Minibinder replacements against a Sphingobacterium DUF4269 protein

The target is a DUF4269 domain-containing protein from Sphingobacterium.

Target sequence: MHLPNFEDIAYLQSGSPLQQQAYAILRDFRVMEILQDFNPILIGTIPLDIAIANSDLDIACEVYDLQLFADHVAKHFARFNAYQFNRKWIREKEVGIVNFILMGIPVELYGEGRPVPEQYGYRHLVVEAKLLASGGEGLKREVIRLKEQGLKTEPAFAQALNLEGDPYENILLLV

Starting binder: NEEERAEKLYNMLSVLYLLMEKGDEGAAKRQQKKIMKKQGLTPDEAEKAIKDFLKEQEEKEEEDQ

Here is the predicted structure of the unmutated complex.
Amino acid sequence: MHLPNFEDIAYLQSGSPLQQQAYAILRDFRVMEILQDFNPILIGTIPLDIAIANSDLDIACEVYDLQLFADHVAKHFARFNAYQFNRKWIREKEVGIVNFILMGIPVELYGEGRPVPEQYGYRHLVVEAKLLASGGEGLKREVIRLKEQGLKTEPAFAQALNLEGDPYENILLLV
Amino acid sequence: NEEERAEKLYNMLSVLYLLMEKGDEGAAKRQQKKIMKKQGLTPDEAEKAIKDFLKEQEEKEEEDQ
Repeated sequence: MHLPNFEDIAYLQSGSPLQQQAYAILRDFRVMEILQDFNPILIGTIPLDIAIANSDLDIACEVYDLQLFADHVAKHFARFNAYQFNRKWIREKEVGIVNFILMGIPVELYGEGRPVPEQYGYRHLVVEAKLLASGGEGLKREVIRLKEQGLKTEPAFAQALNLEGDPYENILLLV
Repeated sequence: NEEERAEKLYNMLSVLYLLMEKGDEGAAKRQQKKIMKKQGLTPDEAEKAIKDFLKEQEEKEEEDQ
């Protein structure tokens, strides 16, 4: 089972048109370089090639000092449309969520105080990539269809795979 | 609707495959029973479906070489 190196966006260059567009935008605006001190990893539907209309660039970051993160991202990204920084409590941790629009594509930065490979977003990316690799185009098409009907990504995988229980927790039991 | 049934089988086999790679024998056995029940397969039919699926995964890996 062959997965791309998700820690490096280079795999996007040989991907779908949307993946190639994402690569060009991240490169041209130096997004990953600007975030390098926070160990950024692109996650979500674009790395998996299952994005639908209104695709987002989701970037997971390792952030222990939310004020430091807020100041840094504001310095570099506040000039972009719809820029917002929000603190939220997710799974009993305070996280930073940054939203802005870059070249017409919504971007979300997610800052949580743990290594990115331990974050739910990354763990979901890996298991979903493994499932797509083994399930092939049939699984991919069904997940996309369910998302177009309004399901979020993990619920769509759970329904396509007939997984019971909480999709966000139980899909992680497969690795 | 035979296509839908085949896709569901294939998806359930993908789950089984990951559980086998993880080495979770208990979960893999439960998944195999679920496949048999949901798809109406005999043990021999399930064994063949699993063998065919594993062969396809090996061929995919060889093509990625």

All structures and outcomes here are computed predictions, judged at the binding interface, and none is measured.

Mutant 1. G40N replaces a binder loop glycine that has no stable contact with the target. Incorporating G40N is predicted to reduce affinity sharply, so the starting binder remains the incumbent. No reliable bound arrangement emerges. Contacts do not explain this, though the loop may need glycine's backbone freedom.

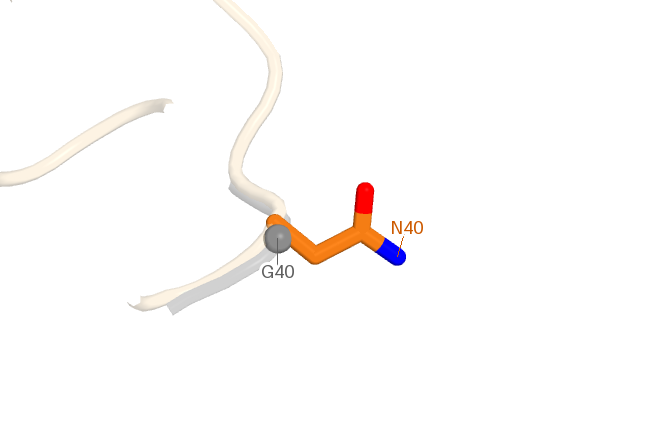
G40N is shown with the old residue in gray and the new in orange, with no target residue (blue in close-ups) near enough to draw. Dashes in these pictures mark polar contacts in a single prediction; some don't hold up in repeat predictions, and the text doesn't count them.

Mutant 2. S14A removes the hydroxyl from a serine in binder helix 1 that rests against target S134. With S14A, the modelled binder grips the target better and becomes the incumbent. A14 keeps the same contact. Alanine may suit this close approach because it favors a helix and has no polar group to bury.

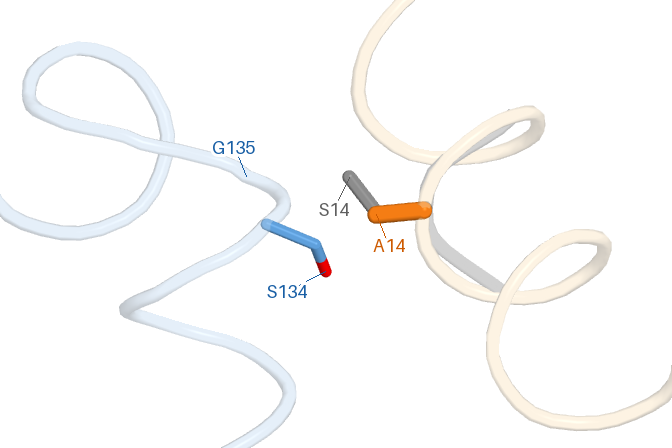
S14A is shown with target S134 and G135.

Mutant 3. K60R changes a lysine in binder helix 3 that hydrogen-bonds to the backbone of target A133 and S134. Per the model, K60R probably impairs recognition of the target, and K60 stays. Arginine bonds to the same two residues, so the contacts leave the loss unexplained.

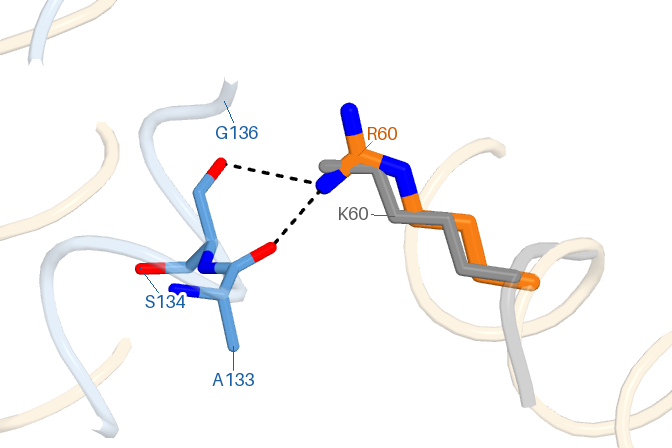
K60R is shown with target A133, S134 and G136.

Mutant 4. L18F enlarges a leucine in binder helix 1 nestled among target K130, L131 and L174. Predicted binding with L18F worsens greatly, and the replacement is dropped. The binder can no longer be placed with confidence. The rigid ring may be harder to accommodate than leucine, at least in this sequence.

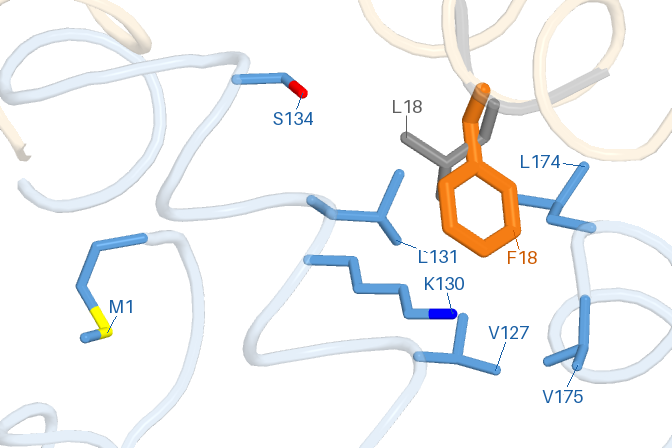
L18F is shown among target residues including K130, L131 and L174.

Mutant 5. Q32V replaces a glutamine in binder helix 2 with no lasting target contact. Incorporating Q32V is expected to boost affinity, and this mutant takes over as the incumbent. V32 makes no lasting contact either, so any benefit is presumably indirect, perhaps through the binder's own packing.

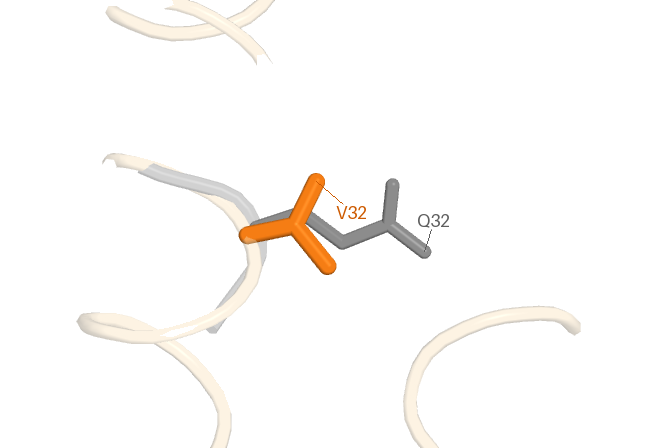
Q32V is shown with no target residue close enough to draw.

Mutant 6. L18N puts a polar amide where the binder's leucine meets target K130, L131 and L174. With L18N, the binder is predicted to grip the target far worse, so L18 stays. The model finds no convincing complex. Asparagine probably cannot supply the nonpolar surface that the two target leucines favor.

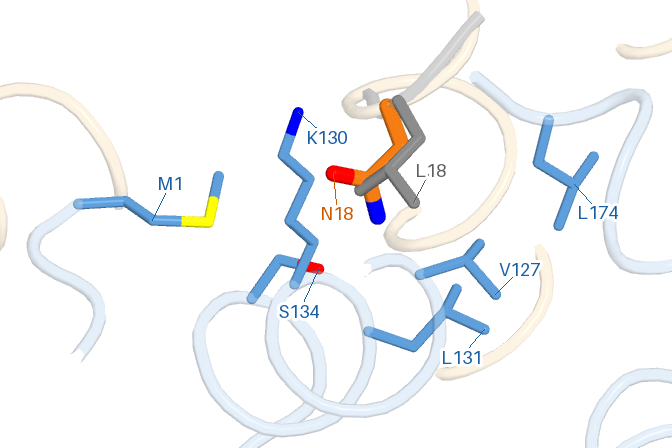
L18N is laid onto the earlier design's pose, among target residues including K130, L131 and L174.

Mutant 7. K34Y replaces a lysine in binder helix 2 that hydrogen-bonds to the backbone of target N162. Per the model, K34Y probably impairs recognition severely, and the incumbent stands. The binder's placement becomes too uncertain to assign contacts. A bulky ring may fit poorly beside this target loop.

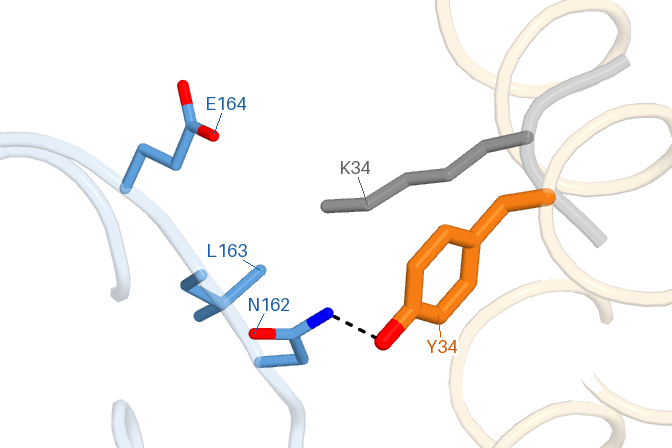
K34Y is shown with target N162, L163 and E164.

Mutant 8. A14V/L18F/K34T alters binder A14, which touches target S134, L18, which touches target K130, L131 and L174, and K34, which bonds to the target's N162 backbone. Computed binding with this set worsens, and none of it is kept. V14 and F18 retain the old partners, while T34 only grazes N162. Elsewhere, binder K22 gains contact with target L174, and binder K38 and Q57 gain hydrogen bonds to target N162 and S134, respectively. Binder V15 loses target L174, and target M1 loses its packing with binder Y17 and its hydrogen bond with binder E61. Phenylalanine can thus be accommodated at position 18 in this company. The added bulk may shift the interface, but the loss cannot be assigned to one replacement.

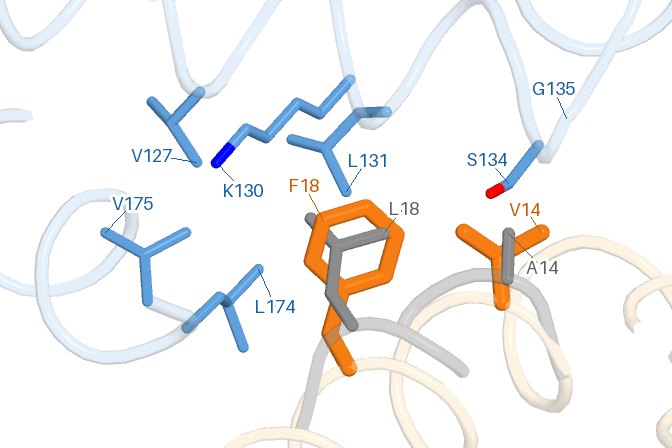
L18F and A14V are shown with target residues including K130, L131, S134 and L174.

Mutant 9. Y17F/E21Q/D64H changes binder Y17, which lies against target M1, E21, which just brushes M1, and D64 in helix 3, which touches target H2. Incorporating these is predicted to leave affinity about the same, so the incumbent stays. F17 contacts target M1 and S134, Q21 has no stable partner, and H64 still meets H2. The ring at position 17 may matter more than its hydroxyl, although opposing effects could cancel.

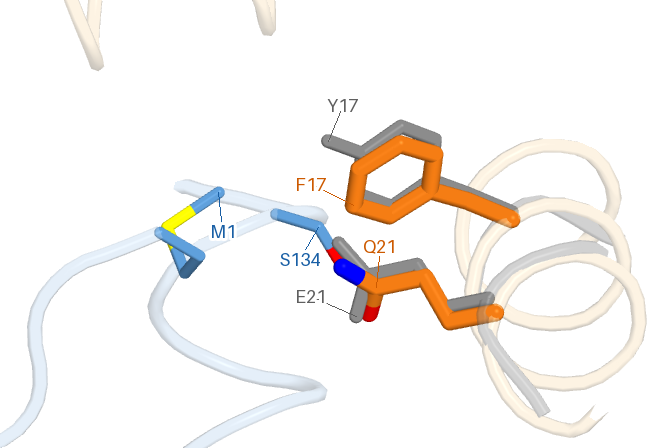
Y17F and E21Q are shown with target M1 and S134.

Mutant 10. L19Q replaces a leucine in binder helix 1 that leans on target L174. With L19Q, the modelled binder grips the target much worse, and L19 is retained. No dependable binding position is found. As at position 18, an amide is probably a poor substitute for hydrophobic contact with L174.

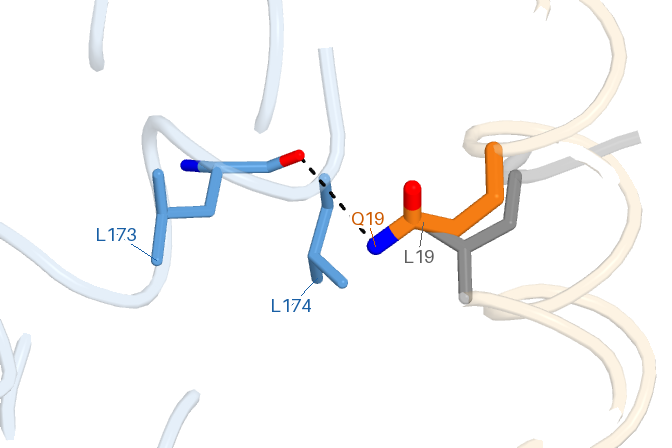
L19Q is shown with target L173 and L174.

Mutant 11. Y10N shrinks a tyrosine in binder helix 1 that lies over target G135. Per the model, Y10N probably enhances recognition of the target, and it joins the incumbent. N10 hydrogen-bonds to the G135 backbone. Glycine offers no side chain to pack against, so a short polar partner may suit it better than a ring.

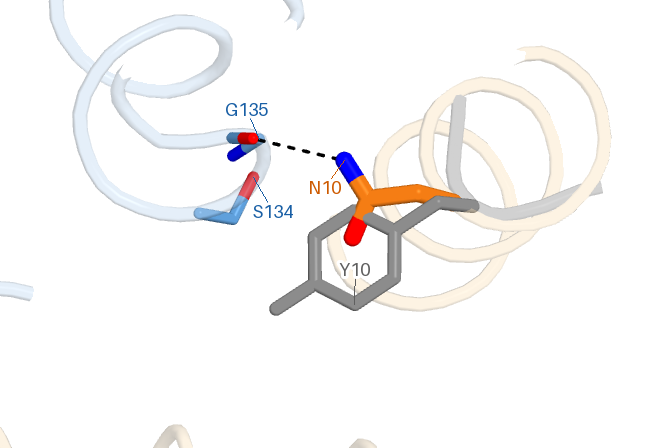
Y10N is shown with target S134 and G135.

Mutant 12. E7Q/K8M/D64A changes binder E7, close to the like charge of target E142, its helix 1 neighbor K8, which has no stable contact, and D64, which touches target H2. Predicted binding with this set improves, and all three replacements enter the incumbent. Q7 rests against target G138 and M8 against target N162, while A64 has no regular partner. Binder K22 gains a hydrogen bond to the backbone of target V175, and binder K34 loses its contacts with N162, so that bond appears dispensable here. Relief of charge repulsion and new packing may both help, but neither is isolated.

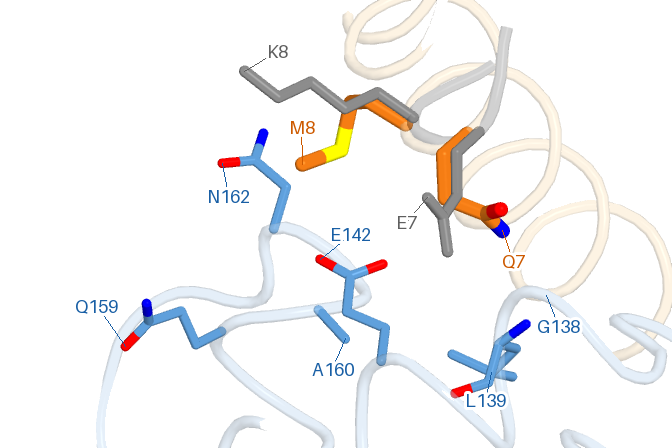
E7Q and K8M are shown with target residues including G138, E142 and N162.

Mutant 13. E61M replaces a glutamate in binder helix 3 that touches target M1 and hydrogen-bonds to its backbone. Incorporating E61M is not expected to alter affinity appreciably, and E61 stays. M61 only skims M1. The lost bond may be worth little because the target's chain end is likely mobile and exposed.

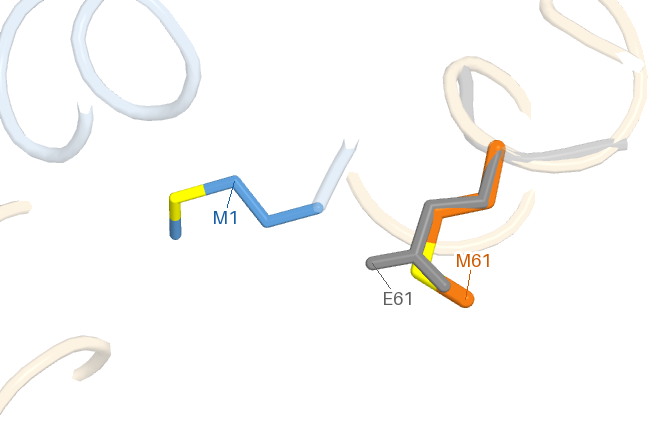
E61M is shown with target M1.

Mutant 14. D44A removes a charge from binder helix 3, at a position without sustained target contact. With D44A, the binder is predicted to grip the target about the same, and the incumbent is unchanged. A44 also lacks a target partner, which probably explains the indifference.

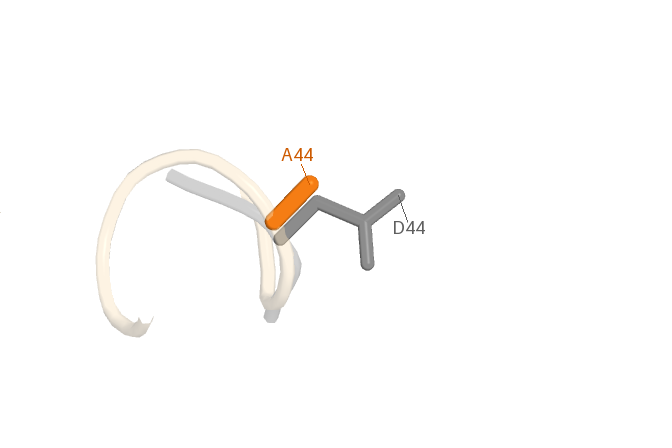
D44A is shown with no target residue near enough to draw.

Mutant 15. K38Q neutralizes a lysine in binder helix 2 that makes only glancing contact with target N162. Per the model, K38Q probably leaves recognition intact, and it is not carried forward. Q38 touches N162 just as lightly, suggesting that the charge here contributes little.

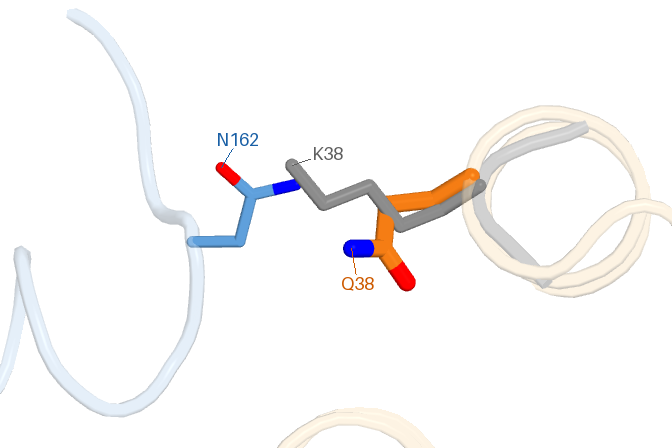
K38Q is shown with target N162.

Mutant 16. E61A truncates the binder glutamate that packs against target M1 and bonds to its backbone. Computed binding with E61A holds, and the incumbent remains. A61 just brushes target H2, while binder M12 gains contact with target N162. Together with E61M, this suggests that the hydrogen bond to M1 is optional.

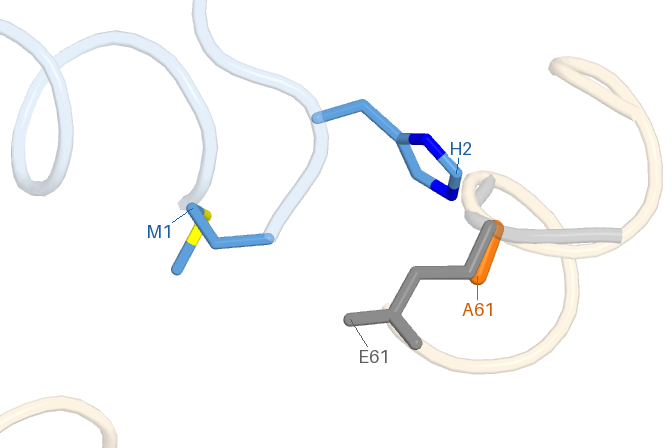
E61A is shown with target M1 and H2.

Mutant 17. N11Y replaces an asparagine in binder helix 1 that sits against target L139 and L161 and hydrogen-bonds to target E142 and the A160 backbone. Incorporating N11Y is predicted to reduce affinity greatly, so N11 stays. Y11 still touches both leucines, and it contacts target G138 and bonds to its backbone, but both original hydrogen bonds are gone. Binder Q7 loses G138, while binder K34 regains its bond to target N162. The new contacts apparently cannot replace the compact amide's polar fit.

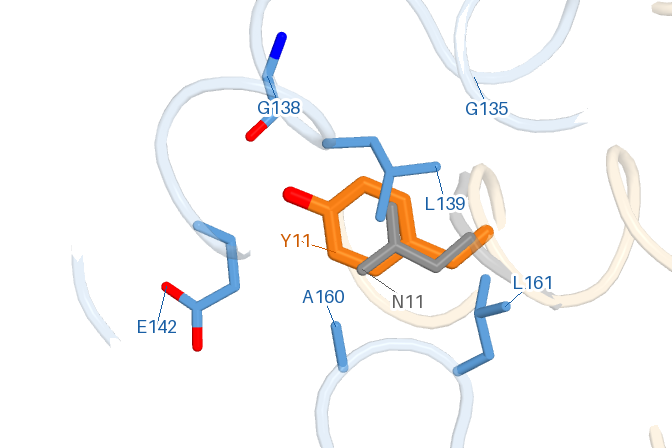
N11Y is shown with target residues including G138, L139, E142, A160 and L161.

The best design overall is mutant 12, which carries E7Q/K8M/Y10N/S14A/Q32V/D64A and is predicted to bind far better than the start.

Final binder: NEEERAQMLNNMLAVLYLLMEKGDEGAAKRQVKKIMKKQGLTPDEAEKAIKDFLKEQEEKEEEAQ

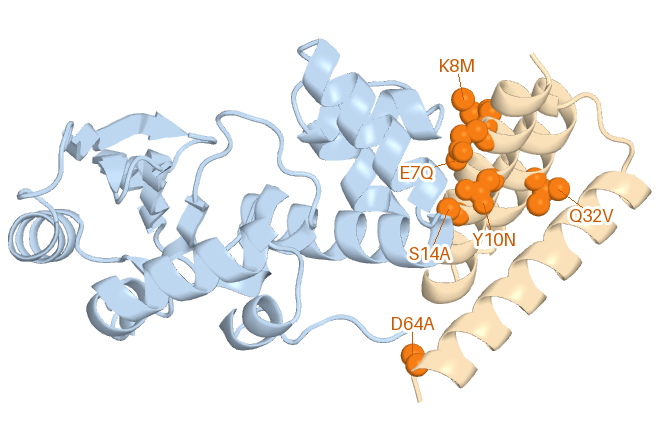
The final complex is shown with the target in pale blue, the binder in pale orange and side chains that differ from the start as orange spheres.

The predictions favor an interface carried mainly by binder helix 1. Leucines at 18 and 19, alongside V15, cover the hydrophobic patch around target L174. Asparagine suits position 10, bonding to the target's G135 backbone, and position 11, bonding to target E142 and A160. Alanine suits position 14 against target S134, and in helix 3 lysine is preferred to arginine at 60. A neutral Q7 and nonpolar M8 are favored as a set with A64, while V32 seems to help indirectly. Binder positions 38, 44 and 61 tolerate the replacements tried. The predictions argue against amides at 18 or 19, aromatic rings at 11, 18 or 34, and asparagine in place of the loop glycine at 40.